Client: The target is an HTH luxR-type domain-containing protein. Its sequence: MLTIFSHNHFFKKAMRLKINDIKAVRKANLVDLCLTRYSSSSHAQFHFLINSFEMKKNFVCFKVEGNIICLINKRRTAHIASIIARVTDGIPVGEDITLTEREFQYIFIMKFNVLAKDYPELLGISPKAYSNYKRRLIDKFGFNSFHALLALSNYLHAFSLIDKFTPD

The starting design is an 83-residue minibinder: SPITPEEIREIRDKGRALRRGVDEIERSGDPRPYADLRRQLDGLIDMANKIVDKDYPFALKAMKIALRIFTRLQRLAERLARQ

Structure prediction before any mutation:
Amino acid sequence: MLTIFSHNHFFKKAMRLKINDIKAVRKANLVDLCLTRYSSSSHAQFHFLINSFEMKKNFVCFKVEGNIICLINKRRTAHIASIIARVTDGIPVGEDITLTEREFQYIFIMKFNVLAKDYPELLGISPKAYSNYKRRLIDKFGFNSFHALLALSNYLHAFSLIDKFTPD
Amino acid sequence: SPITPEEIREIRDKGRALRRGVDEIERSGDPRPYADLRRQLDGLIDMANKIVDKDYPFALKAMKIALRIFTRLQRLAERLARQ
């Protein structure tokens, strides 16, 4: 059971053609990550996020509350069916990263578009520490920009994947 | 200690009051000068409401910052009214 999330009809059609033979896949979402809005949540354990923004890495996977999130470079979707099959079988396809609770808290608050000067107060850290954490997080995912981090935060919120990581 | 229903209600009531206050400021004239601050205020209220049942101290912190943004909105409105 695989659900495709995209407003781009050509993206959905192309992805359906590529994944036609993976009918036995566990509950999974295949997502055009450039979206800022998603129509409904579905219960899925696997989340394949096609990153419309440029990435320095081909694949980055991490876990959050028992869910597996796989960020996929938009230029590496030719064999998406094989990638989905390997990840659902527990076979690595790229870099597995581990995020700390603090890093998840940073991702949690990014959606809310708060003033940059107010984030340090919310997190109980210095402005310099906040800037360093933000940059390190972008680098850890291999993103080229902050926009990809915002899109990731928005997706994780929309599917209730990050609700437990409120800052203290 | 566990969050009480009264504490949840207080946060939600404060958020609604701040939104009403901004709505009144925006109705007094052109809403465009307020748009950026309004967006930030709404973000903090949404965050506080989302987490109040899980992390009340953080929800209070978010509402404190929201109140400061509201104060900036009021001062901007006063300045524009003198023009």
């Amino acid at each position: 059971m695989l659900t495709i999330f995209s407003h781009n009809h050509f993206f959905k059609k192309a992805m359906r053609l590529k994944i036609n033979d993976i009918k036995a896949v566990r509950k999974a979402n295949l997502v055009d990550l450039c979206l800022t809005r998603y129509s409904s949540s579905s219960h899925a354990q696997f989340h394949f996020l096609i990153n419309s923004f440029e990435m320095k890495k081909n694949f980055v996977c991490f876990k959050v509350e028992g869910n597996i999130i796989c960020l996929i470079n938009k230029r590496r979707t030719a064999h998406i069916a094989s990638i989905i099959a390997r990840v659902t079988d527990g076979i690595p396809v790229g870099e597995d990263i581990t995020l700390t609770e603090r890093e998840f808290q940073y991702i949690f608050i990014m959606k809310f578009n708060v003033l940059a000067k107010d984030y340090p107060e919310l997190l109980g850290i210095s402005p310099k520490a906040y800037s360093n954490y933000k940059r390190r997080l972008i680098d850890k995912f291999g993103f080229n920009s902050f926009h990809a981090l915002l899109a990731l935060s928005n997706y994780l919120h929309a599917f209730s994947l990050i609700d437990k990581f409120t800052p203290d | 200690s566990p969050i009480t229903p009264e504490e949840i209600r207080e946060i939600r009531d404060k958020g609604r009051a701040l939104r009403r206050g901004v709505d009144e400021i925006e109705r007094s004239g052109d809403p465009r000068p307020y748009a950026d601050l309004r967006r930030q205020l709404d973000g903090l209220i949404d965050m506080a409401n989302k987490i109040v049942d899980k992390d009340y101290p953080f929800a209070l912190k978010a509402m404190k910052i929201a109140l400061r943004i509201f104060t900036r909105l009021q001062r901007l409105a006063e300045r524009l009214a003198r023009q």

What is the site like?

Consultant: The binder's second and third helices meet a hydrophobic patch that includes target Phe108, Phe112, Val114 and Leu122, with acidic Asp118 and Glu121 alongside. All structures and binding outcomes here are computed, not measured.

Client: The starting design is our incumbent. The first trial is p.Ile25Leu/p.Lys50Phe. Binder Ile25, in helix 1, makes no lasting contact; Lys50, in helix 2, hydrogen-bonds to target His157 and salt-bridges Asp163. Claim: this variant binds better. Agree or disagree?

Consultant: Disagree; it is predicted to bind worse. No reliable bound arrangement emerges, so neither mutation can be singled out.

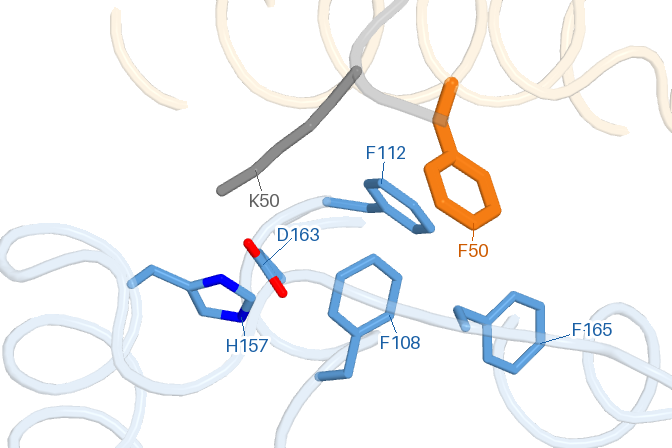
Close-up of p.Lys50Phe, with the old side chain gray, the new one orange, and target residues including His157 and Asp163 blue. Dashes in these pictures mark polar contacts in a single prediction; the text counts only contacts that most of the models share.

Client: In p.Ile51Leu/p.Lys61Glu, binder Ile51 starts against target Phe108 and Thr166, and Lys61, in helix 3, against target Leu122. Is this a poorer binder?

Consultant: Yes, poorer by prediction, with its placement uncertain. Glu61 might be unwelcome near target Glu121, though the leucine could also matter.

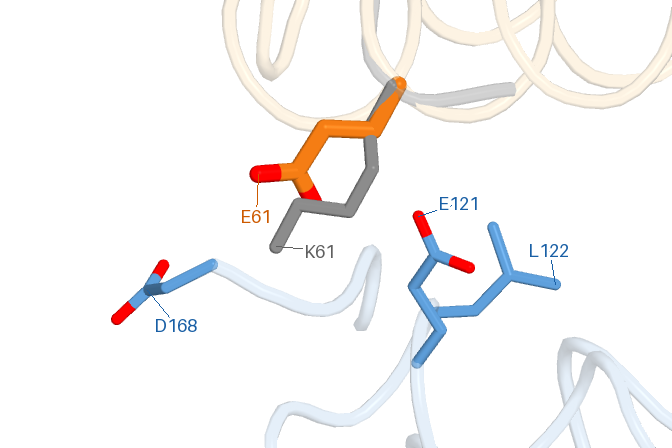
Binder p.Lys61Glu beside target Glu121, Leu122 and Asp168.

Client: Take p.Lys50Ile/p.Ile65Glu. Binder Lys50 reaches target His157 and Asp163, while Ile65 rests on target Asp118, Glu121 and Leu122. Good idea or bad?

Consultant: Bad; predicted binding drops. The new contacts are unresolved, but a glutamate facing two target acids probably brings repulsion.

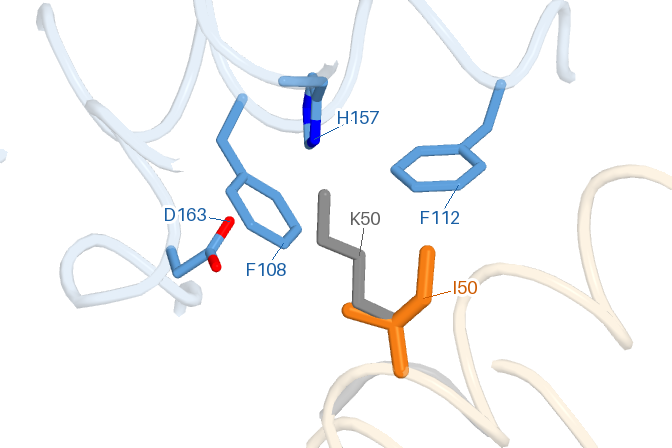
Binder p.Lys50Ile near target Phe108, Phe112, His157 and Asp163.

Client: In helix 2, binder Arg39 grazes target Asn113, and Gly43 just brushes target Phe112. Does p.Arg39Tyr/p.Gly43Val weaken or strengthen the association?

Consultant: It is expected to weaken it, leaving no dependable complex. Valine may need room that glycine, lacking a side chain, does not.

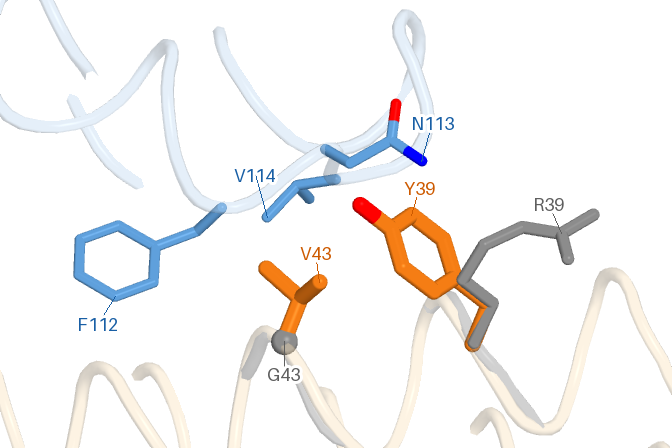
Binder p.Arg39Tyr/p.Gly43Val by target Phe112, Asn113 and Val114.

Client: With p.Met47Arg/p.Lys50Ala, would binding suffer? Binder Met47 lies on target Phe112, and Lys50 has its polar links to target His157 and Asp163.

Consultant: Yes, modelled binding suffers, and the binder's position is unclear. Putting a charge where methionine meets a hydrophobic surface is one plausible cost.

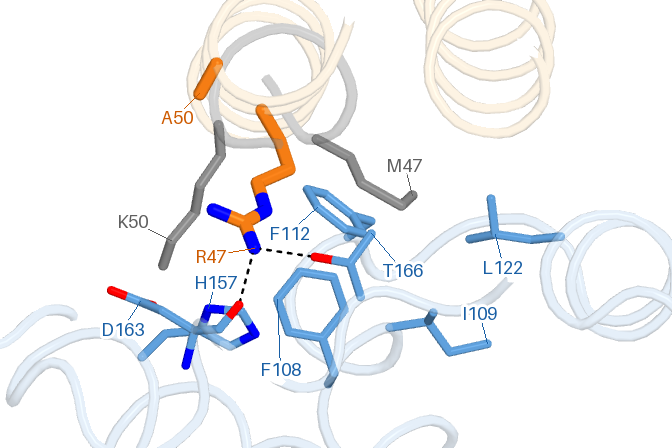
Binder p.Met47Arg/p.Lys50Ala with target Phe112, His157 and Asp163.

Client: Predict the consequence of p.Met47Val/p.Lys64Thr. It also replaces the methionine on target Phe112; binder Lys64, in helix 3, has no regular partner.

Consultant: Probably weaker engagement, without a trustworthy structure. Short, branched valine may lack methionine's reach, but the two mutations are not separated.

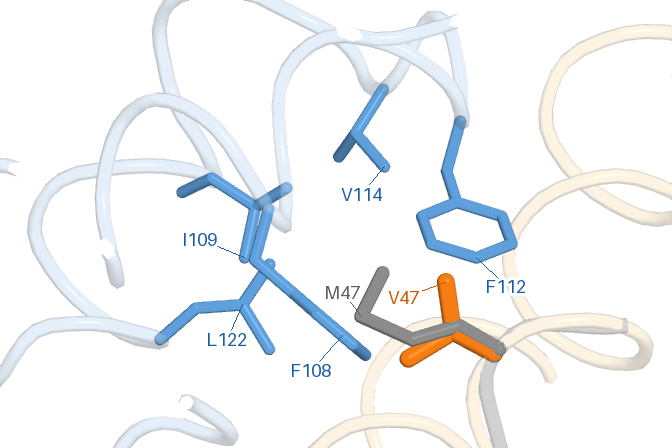
Binder p.Met47Val among target Ile109, Phe112 and Leu122.

Client: Binder Asp46, in helix 2, also leans on target Phe112. Claim: p.Asp46Asn beats the incumbent. Agree or disagree?

Consultant: Disagree; computed binding is worse, with no convincing placement. Asparagine keeps the size but removes the charge, suggesting that the charge matters. The contact with target Phe112 does not explain why.

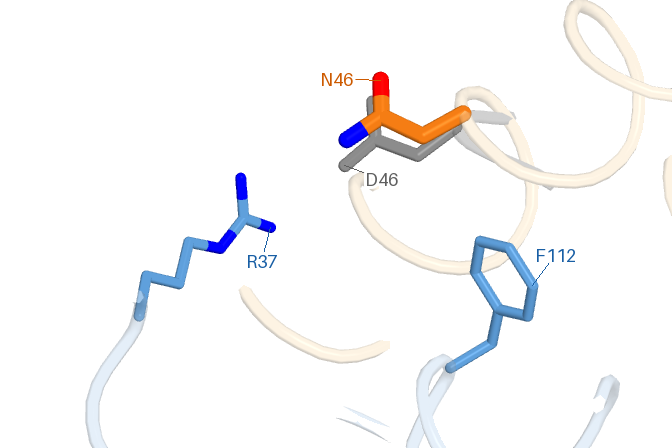
Binder p.Asp46Asn with target Arg37 and Phe112.

Client: In helix 3, binder Phe58 touches target Leu122 and Pro167, and Lys61 shares that leucine. Is p.Phe58Tyr/p.Lys61His a poorer binder?

Consultant: Yes, it is predicted to be poorer, and its contacts cannot be assigned. Tyrosine's hydroxyl may suit these nonpolar neighbours badly, although histidine could contribute.

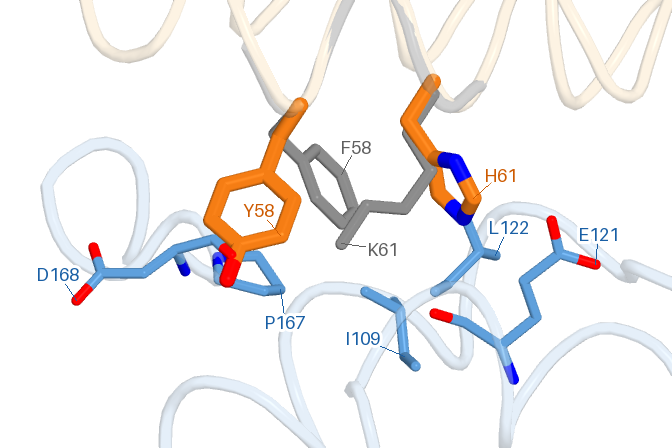
Binder p.Phe58Tyr/p.Lys61His near target Ile109, Leu122 and Pro167.

Client: How about p.Ile51Val, trimming the helix 2 residue that meets target Phe108 and Thr166? Good idea or bad?

Consultant: Good; predicted affinity rises, and this becomes the incumbent. Val51 keeps both partners. Binder Leu44 now reaches target Leu122 and Phe58 reaches target Ile109, while Lys50 lets go of target His157. Having one carbon fewer may let the helices settle more snugly.

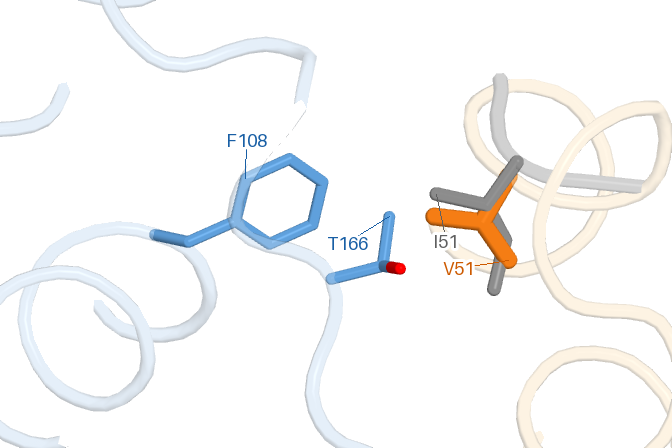
Binder p.Ile51Val against target Phe108 and Thr166.

Client: Binder Phe58 now sits on target Ile109, Leu122 and Pro167, and Ala62 skims that leucine. Does p.Phe58Val/p.Ala62Leu weaken or strengthen the association?

Consultant: It weakens it greatly in the prediction, with no credible bound arrangement. Shrinking one side chain while enlarging another a turn away may spoil the fit of helix 3.

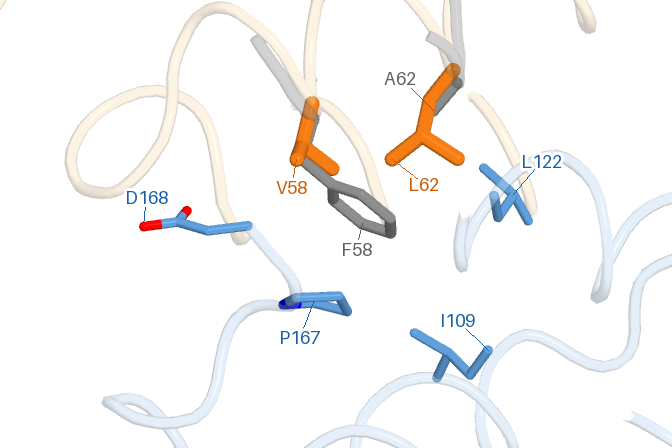
Binder p.Phe58Val/p.Ala62Leu facing target Ile109, Leu122 and Pro167.

Client: Would binding suffer with p.Phe58Tyr/p.Arg68His? Binder Phe58 has those same partners, and Arg68, further along helix 3, salt-bridges target Glu121.

Consultant: Yes, predicted binding suffers severely, and the complex is unresolved. Histidine, shorter and mostly neutral, probably cannot keep the bridge, but the tyrosine might account for the loss itself.

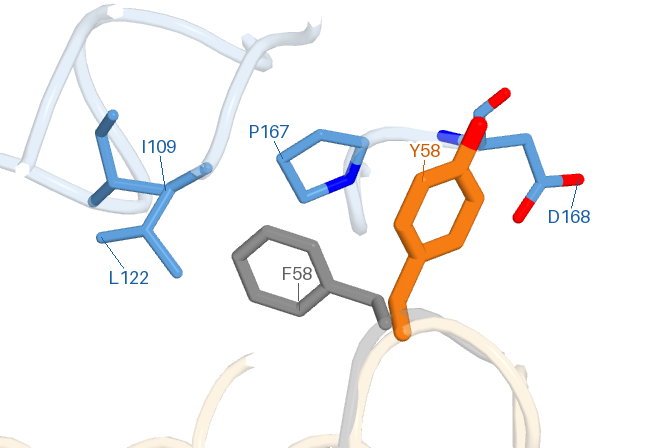
Binder p.Phe58Tyr with target Ile109, Leu122 and Pro167.

Client: Predict the consequence of p.Leu44His/p.Lys50Gln, both in helix 2. Binder Leu44 contacts target Val114 and Leu122; Lys50 now touches target Phe112 and pairs with Asp163.

Consultant: Probably stronger engagement, so both join Val51 in the incumbent. His44 keeps only target Val114, while Gln50 lies against target Phe108 and hydrogen-bonds to Lys111. Binder Met47 gains target Phe108, and Val51 and Phe58 gain target Phe165, as packing on target Thr166 is lost. The new hydrogen bond and aromatic contacts may outweigh the lost salt bridge, though the credit belongs to the pair.

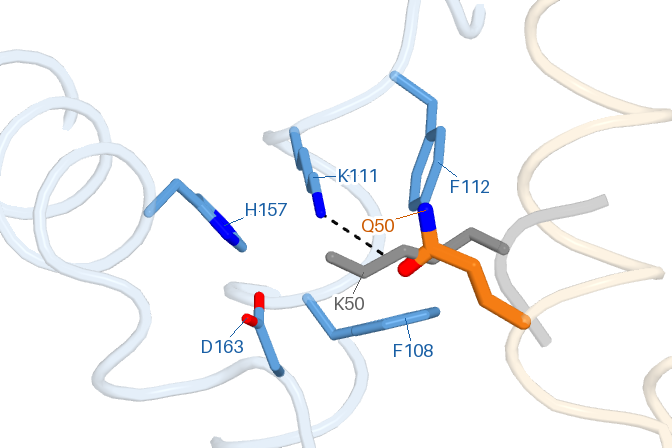
Binder p.Lys50Gln with target Phe108, Lys111, Phe112 and Asp163.

Client: Binder Phe58 now nestles against target Ile109, Leu122 and Phe165. Claim: p.Phe58Tyr alone improves on the incumbent. Agree or disagree?

Consultant: Disagree; it is predicted to bind far worse, with no reliable placement. Only a hydroxyl is added, so this hydrophobic spot probably lacks either room or a hydrogen-bond partner for it.

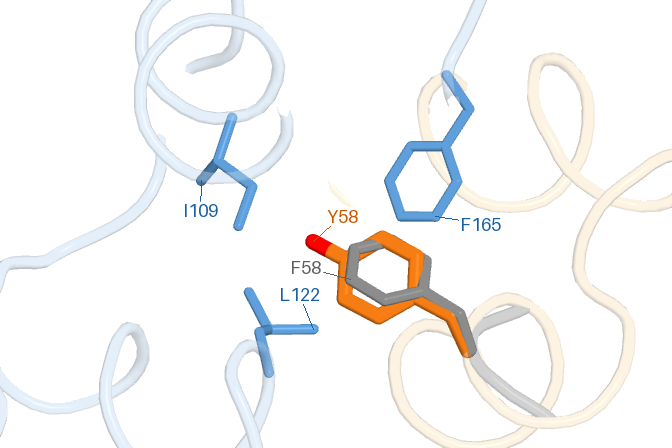
Binder p.Phe58Tyr among target Ile109, Leu122 and Phe165.

Client: Is p.His44Glu/p.Asp46Pro a poorer binder? Binder His44 rests on target Val114, and Asp46 on target Phe112.

Consultant: Yes, much poorer as modelled, and its interface is undefined. Proline may disrupt helix 2, and glutamate may be costly to bury against a valine.

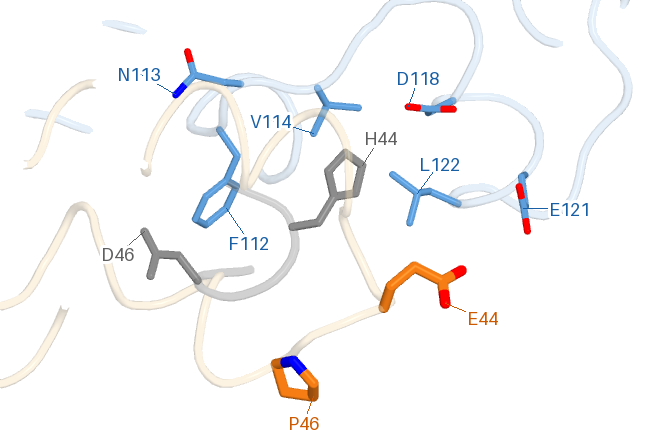
Binder p.His44Glu/p.Asp46Pro near target Phe112, Val114 and Asp118.

Client: Consider p.Gln40Arg/p.Arg68Asp. Binder Gln40, in helix 2, touches target Leu115, and Arg68 pairs with target Glu121. Good idea or bad?

Consultant: Bad; computed binding falls. Arg40 keeps target Leu115 and bridges to Asp118, but sits near the target's positive Lys117. Asp68 holds no lasting contact, and binder Met47 loses target Phe108. The new bridge apparently cannot repay a charge reversal beside an acidic surface.

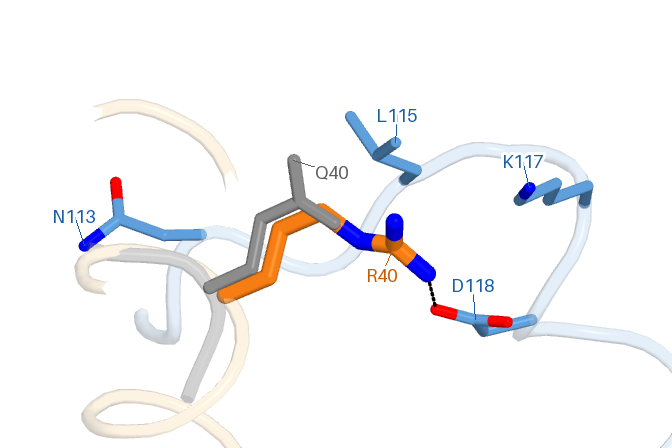
Binder p.Gln40Arg by target Leu115, Lys117 and Asp118.

Client: Does p.Phe58Ile/p.Lys61Arg weaken or strengthen the association? Binder Phe58 contacts target Ile109, Leu122 and Phe165, and Lys61 contacts target Leu122.

Consultant: It is predicted to strengthen it, making this the incumbent. Ile58 retains only target Phe165. Arg61 hydrogen-bonds to the backbone of target Glu121 and Leu122 and lies against Leu122 and Gly124, despite the target's like-charged Arg102 nearby. Binder Lys54 gains target Phe165 and Arg68 adds a bridge to target Asp118, while binder Met47 and Val51 leave target Phe108. Arginine's several hydrogen-bond donors may help anchor helix 3, but no trial isolates either mutation.

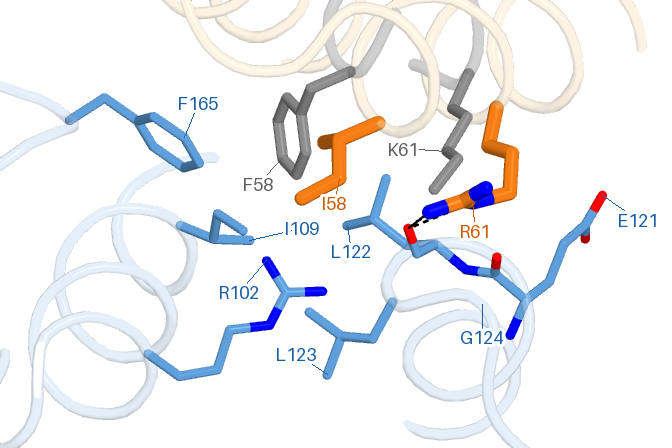
Binder p.Phe58Ile/p.Lys61Arg with target Arg102, Glu121, Leu122, Gly124 and Phe165.

Client: Which design is best overall?

Consultant: The one carrying p.Leu44His/p.Lys50Gln/p.Ile51Val/p.Phe58Ile/p.Lys61Arg. It is predicted to bind far better than the start, with a confidently modelled interface. Its sequence: SPITPEEIREIRDKGRALRRGVDEIERSGDPRPYADLRRQLDGHIDMANQVVDKDYPIALRAMKIALRIFTRLQRLAERLARQ

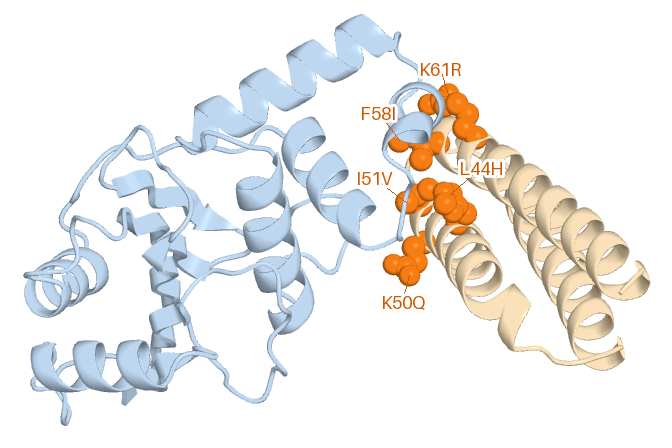
The whole final complex, with the target pale blue, the binder pale orange, and side chains that differ from the start as orange spheres.

Client: So what does this target want from a binder?

Consultant: The predictions favor a hydrophobic centre: binder Met47 on target Ile109, Phe112 and Leu122, with compact Val51 and nonpolar Ile58 on target Phe165. Around it, they favor His44 on target Val114, charged Asp46 on target Phe112, and neutral Gln50 across target Phe108 and Phe112. Along helix 3, they favor Arg61 donating hydrogen bonds to the target backbone, nonpolar Ile65 against target Leu122, and positive Arg68 facing target Asp118 and Glu121.

The clearest things to avoid in the binder are tyrosine at 58 and asparagine at 46. Paired mutations also argue, less directly, against acids at 44, 61, 65 or 68, added bulk at 43 or 62, proline in helix 2, and arginine or valine in place of Met47.